The target was late blight resistance protein-like protein R1A-3, from Forsythieae.

Target sequence: MSPNTALVSLFIFDSVLDDLMHLINNNSDRIVDVNDQIVMLHEELMLLGSSVTDIAVQQEAGHEDILIRAVDIAYEVEYVINSFPPVWYLTLRLPQLIEKIQLIRMSILEIKNKIYVAGVPRTFKISR

Starting minibinder: MTEAERETDELTRQFVDFFYRKYARQRRNGGSDDAMRRILRRYKRAARLVAFVSGISFEDALALMDRFFGELERAA

Backbone model:
Amino acid sequence: MSPNTALVSLFIFDSVLDDLMHLINNNSDRIVDVNDQIVMLHEELMLLGSSVTDIAVQQEAGHEDILIRAVDIAYEVEYVINSFPPVWYLTLRLPQLIEKIQLIRMSILEIKNKIYVAGVPRTFKISR
Amino acid sequence: MTEAERETDELTRQFVDFFYRKYARQRRNGGSDDAMRRILRRYKRAARLVAFVSGISFEDALALMDRFFGELERAA
């Protein structure tokens, strides 16, 4: 994975997280019926962005598909929240977005478990 | 074109694609002045990242972004 692709991914996540905070802080009356879901979406996306950052910093091979999926969901979130949608549309779409993010996060954790078990060699000097 | 220049172009196009999509949506939906100011602020922040990563000036990074943005506008 190109370092520049990782940098763009991190920037996109940061931009979308900022958009969500702006929505929470400046539209609370308009979104009261979905406020909890917007807050949950923000939290889930923060956790995903942190996982993407970890992958990007370590330049790990074999994670490009997951990074693409994570960026795609960030674009999808950005589209949904910045299209000025009616609240009923948010009621339908927010659970779907939250679920997608959670599934990607689970996929990342599964890969981390494989790397931790298989790819963390005791070559960091098993002391004798 | 050098490998470094190609990498700079690729980075810049990815940012510009993201911002053009946001811009086009705001035009279509009649977005507010505040929404447009927020987009511009992030666009400039992206240019600073391009400049930092690529070792070019902010002005050159912004000019490159504006050039690619204009290409997308003309293609639409």

Every structure and outcome described here was predicted by computer, and none was measured in an experiment.

The first mutant was K22I, in the binder's first helix, where the lysine had formed salt bridges with target D19 and E78. It was predicted to gain a great deal of affinity and became the reference. The isoleucine only grazed E78, but binder Q14 gained a hydrogen bond to target T5, and binder R21 settled against target Y75. The lost salt bridges may have been worth less than a better seating of the helix.

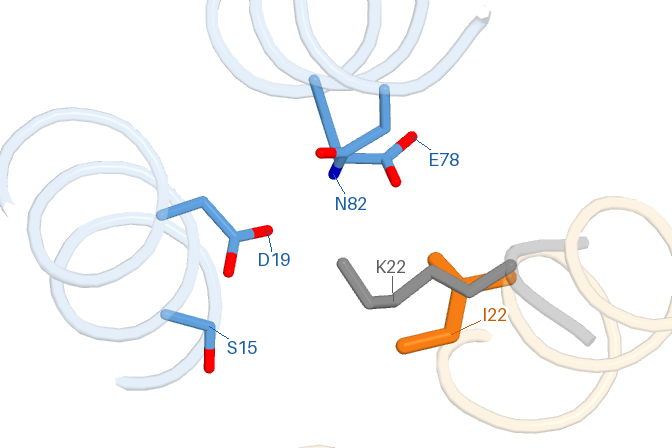
K22I near target D19 and E78, with the old side chain gray, the new one orange and target residues blue. In every panel, a dashed line is a polar contact in that particular model; the text follows the consensus of the predictions, so the two can differ.

Q14M replaced the glutamine that bonded to target T5 and lay against V8. The modelled interaction was essentially unaffected, so the reference stood. Methionine spread across target N4, T5 and V8, and the added packing plausibly offset the lost hydrogen bond.

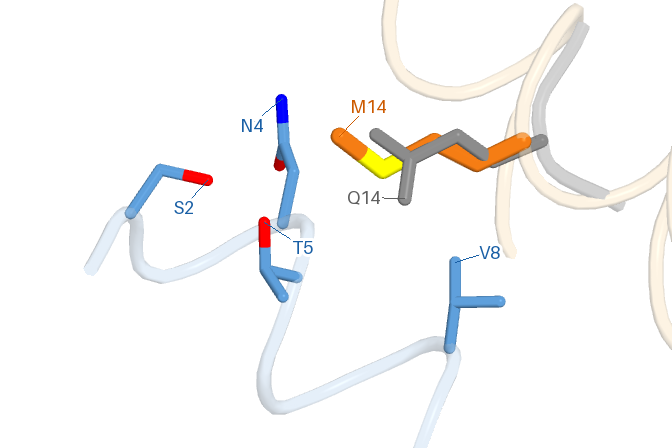
Q14M beside target N4, T5 and V8.

F18V changed a first-helix ring nestled among target F11, I12, S15 and Y75. It greatly weakened predicted binding, and the binder could no longer be placed reliably. Valine was probably too short to fill this largely nonpolar patch, and its branching also suits helices poorly.

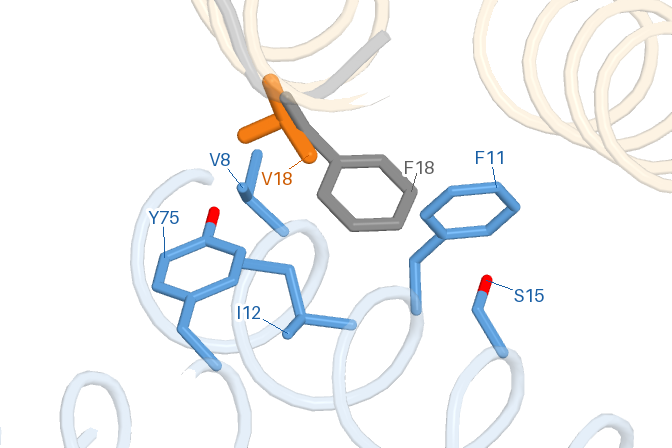
F18V among target F11, I12, S15 and Y75.

The next mutant combined R25E, R42K, A46L and V53I. Binder R25 had paired with target E78; on the second helix, R42 had paired with target D18 and D19, A46 had met target F11, and V53 had skimmed target N4 and L7. The computed hold was far looser, with no dependable pose. Repulsion from E78 or crowding at F11 could have been responsible, but neither was tested separately.

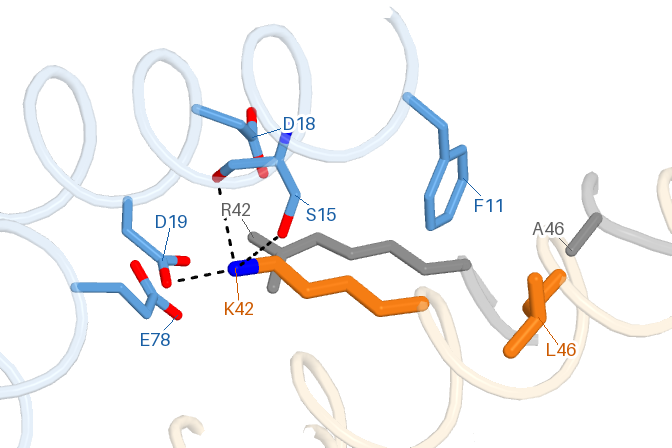
R42K and A46L with target F11, S15, D18 and D19.

E7R, Q14M, R42K and L72A came together. Binder E7 had brushed target N4, Q14 had met target T5 and V8, and R42 had engaged target S15, D18 and D19, while L72, on the third helix, had no lasting contact. In silico this looked like an upgrade, and all four changes joined K22I in the reference. K42 kept the salt bridges and added a hydrogen bond to the S15 side chain. Binder R7, through a backbone hydrogen bond, and E10 both engaged target N4, and M14 covered target N4, T5 and V8. Either region may have contributed, although Q14M alone had made no difference.

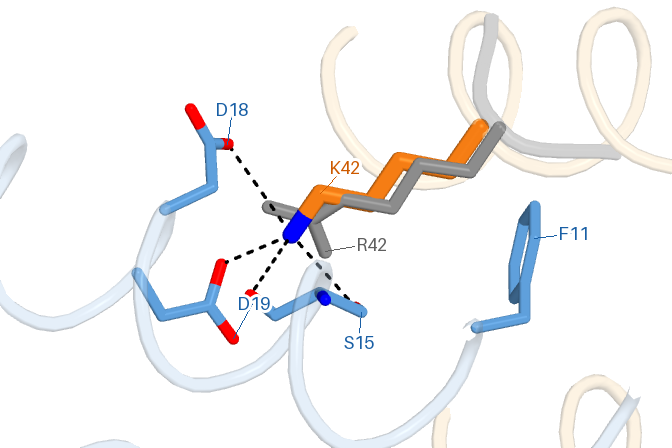
R42K facing target S15, D18 and D19.

L11W, M14L, D34Y and K42R followed. Binder L11 and M14 had covered the target's N4 to V8 stretch, D34 had grazed target H22, and K42 had held target S15, D18 and D19. The predicted verdict was a severely impaired binder, without a trustworthy pose. Arginine had been accommodated at position 42 before, so suspicion fell on the other changes, perhaps the bulky tryptophan most.

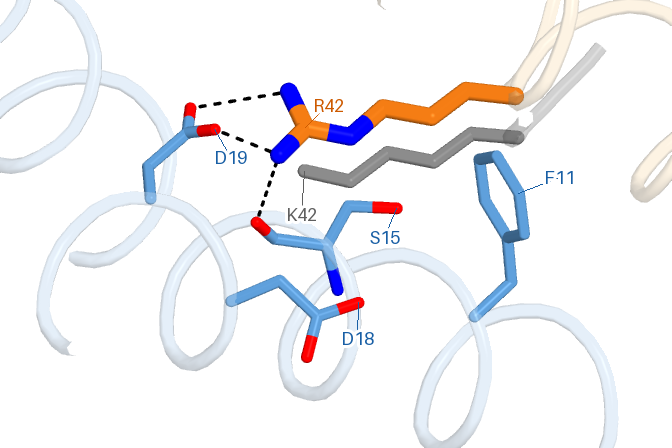
K42R facing target S15, D18 and D19.

D34E lengthened a second-helix acid that scarcely reached target H22. This mutant was expected to keep the reference's affinity and was not retained. Glutamate came no closer to a real contact, suggesting a peripheral position.

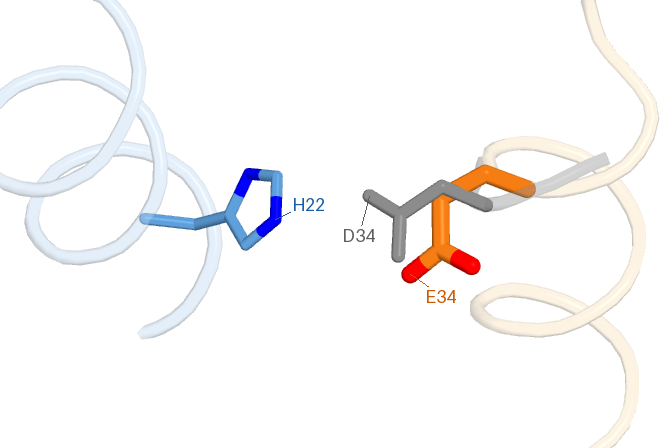
D34E near target H22.

Next came R7E, F18Y, N29L and V53K. Binder R7 had bonded to target N4, F18 had rested on target I12, S15 and Y75, and N29 and V53 had brushed target S83 and L7, respectively. The predicted interaction was about as favourable as before, and the reference stayed. The backbone bond to N4 survived the charge reversal, Y18 added a hydrogen bond to S15, and L29 and K53 made fuller contact. These additions apparently mattered little or were offset.

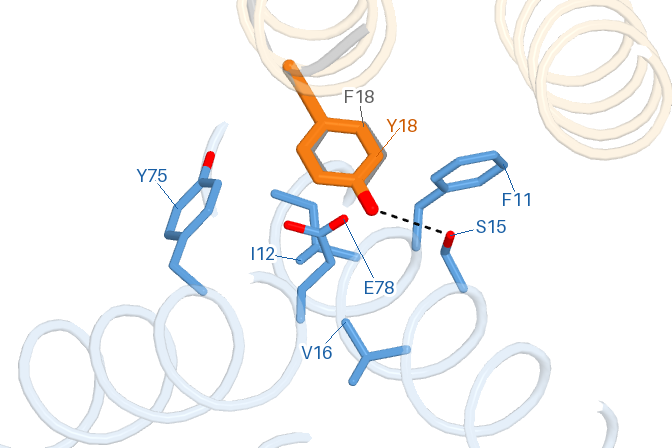
F18Y among target I12, S15 and Y75.

R45K altered a second-helix arginine lying against target F11. It left computed binding much the same and was not kept. Lysine preserved that packing and reached target D14, but an exposed salt bridge often barely repays the cost of shedding water, which may have applied here.

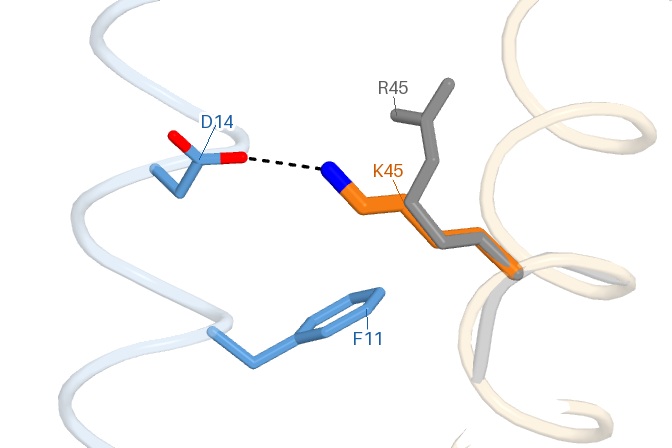
R45K beside target F11 and D14.

V53T introduced a hydroxyl where valine had just reached target L7. The modelled hold was neither tighter nor looser, so valine remained. Threonine was equally marginal, while binder L49 shifted from target L7 to F11, seemingly an even trade.

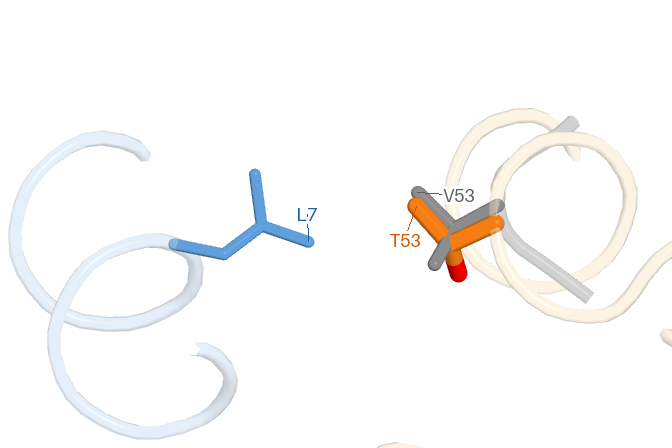
V53T near target L7.

R7Y, F18Y, R45Y and L49F put new aromatic side chains where the binder had met target N4, the I12 and Y75 patch, F11 and L7, respectively. The calculation indicated a downgrade. Y7 made additional contact with N4 and the others largely kept their partners, but Y18 lost target S15 and binder L11 lost target L7. The added bulk may have disturbed the fit, though no single change could be blamed.

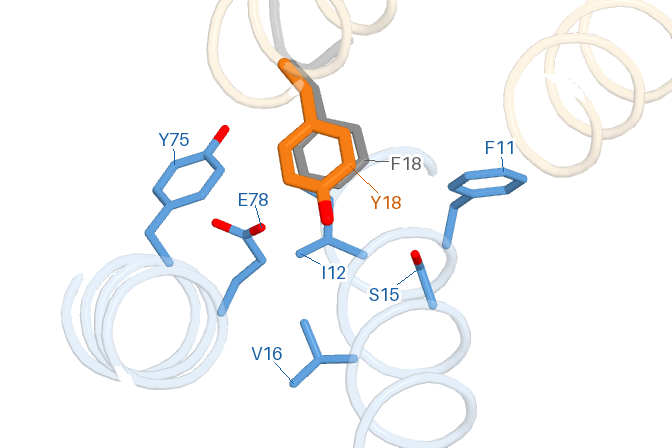
F18Y with target F11, I12, S15 and Y75.

Another mutant carried R7Q, L11F, F15L and K42Q. The first three positions had lined the target's N4 to F11 stretch, and K42 had engaged target S15, D18 and D19. It was judged a much poorer binder in the prediction. Binder F11 and L15 still packed, but Q42 offered only a hydrogen bond to D18, and contacts around target N4 thinned. Losing the positive charge was a plausible cause, though not an isolated one.

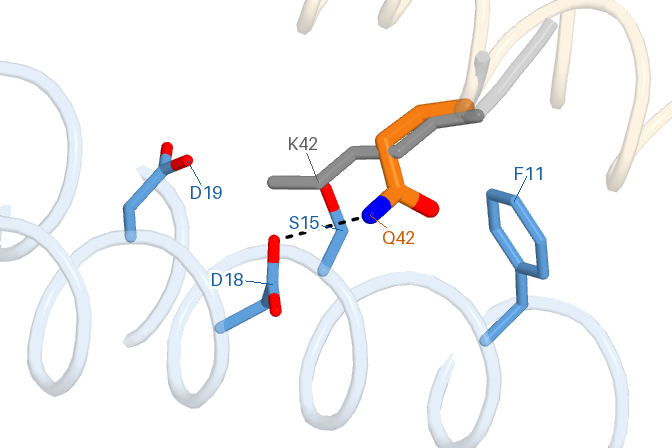
K42Q facing target S15, D18 and D19.

M14I exchanged the methionine spanning target N4, T5 and V8 for a branched residue. A large loss of affinity was predicted. Isoleucine reached only V8, while binder E10 let go of target N4 and binder L11 of target L7. Since glutamine had also served here, reach and flexibility seemed more important than hydrophobicity.

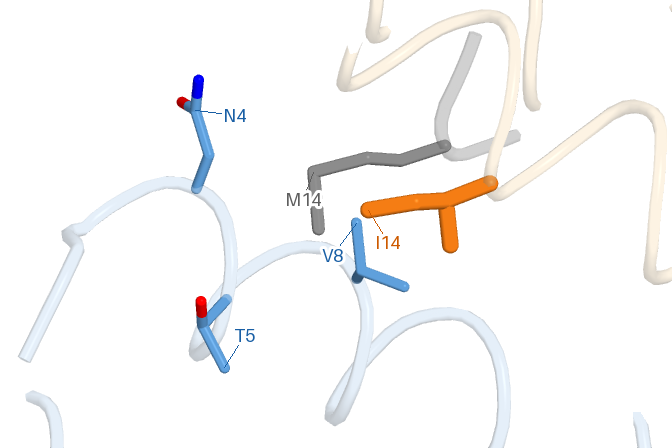
M14I beside target N4, T5 and V8.

K42E reversed the charge of the lysine that bonded to target S15 and bridged D18 and D19. The interaction was strongly disfavoured in the model, and no credible pose emerged. A carboxylate facing those aspartates would most likely be repelled.

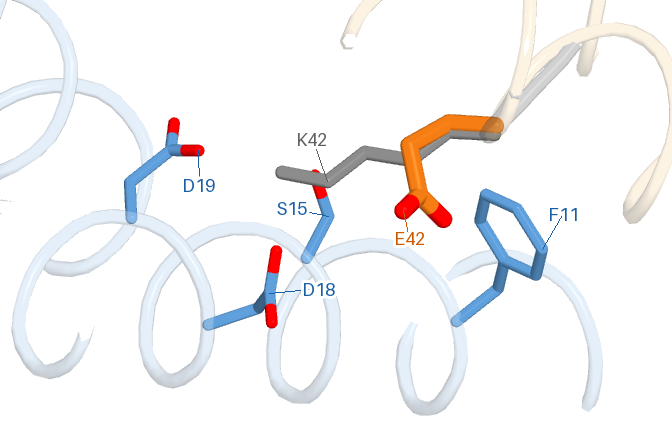
K42E laid onto the reference's pose, near target S15, D18 and D19.

L11T, M14L, R21I and K42I were then combined. Binder L11 and M14 had packed around target N4, R21 against target Y75, and K42 against target S15 and the aspartates. Together the changes sharply weakened predicted binding and left the placement uncertain. Lost charge pairing and reduced nonpolar packing could both have contributed.

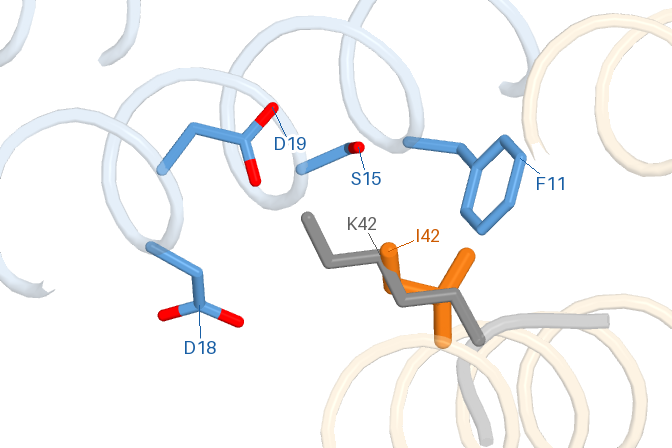
K42I facing target S15, D18 and D19.

R7K changed the residue that made a backbone hydrogen bond with target N4. The expected hold was about as tight as before, and arginine stayed. Lysine made the same bond, as glutamate had, consistent with a contact that depended little on the side chain.

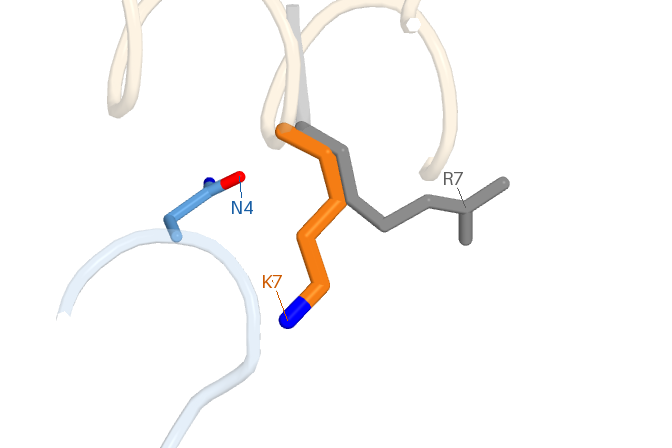
R7K beside target N4.

I22F, R38K, R45F and A46Y were made together. Binder I22 had leaned on target E78, R38 had engaged target D18, D19 and H22, and R45 and A46 had both met target F11. In silico this looked like a major downgrade, with no reliable pose to inspect. A clash from tyrosine at position 46 was one possibility, since the mutant containing A46L had also fared badly, but neither change was tested alone.

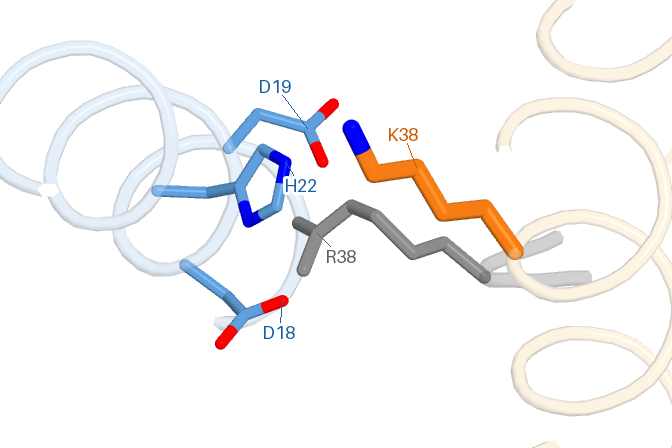
R38K laid onto the reference's pose, near target D18, D19 and H22.

The best design therefore carried E7R, Q14M, K22I, R42K and L72A. It had a confidently modelled interface and was predicted to bind far better than the start.

Final sequence: MTEAERRTDELTRMFVDFFYRIYARQRRNGGSDDAMRRILRKYKRAARLVAFVSGISFEDALALMDRFFGEAERAA

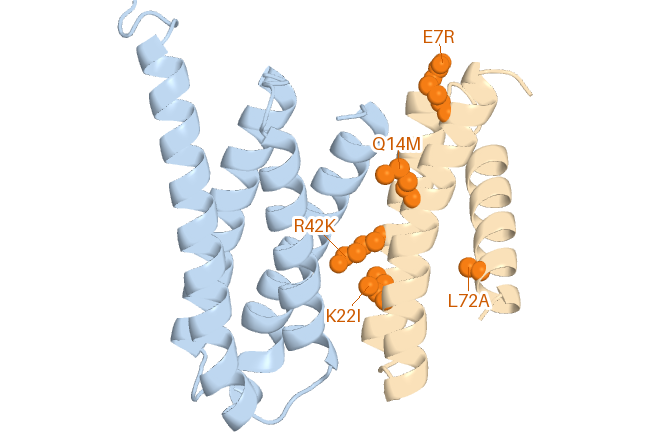
The final complex, with the target pale blue, the binder pale orange and side chains that differ from the start as orange spheres.

Overall, the predictions favoured a binder that covered the target's nonpolar L7, V8, F11 and I12 with its own L11, M14, F15, F18 and F19, supported by R45, A46 and L49 from the second helix. Position 18 did best with an aromatic ring, position 14 with a long, flexible side chain, and position 22 with isoleucine rather than lysine. The target's acidic D18 and D19 were met by positive residues at binder positions 38 and 42, and its E78 by binder R25. Positions 7, 34 and 53 allowed some latitude, and position 45 accepted lysine. The clearest things to avoid were beta-branched residues at 14 or 18 and a negative charge at 42. Less certainly, because the evidence came from combined changes, the predictions also disfavoured a neutral residue at 42 and extra bulk at 11 or 46.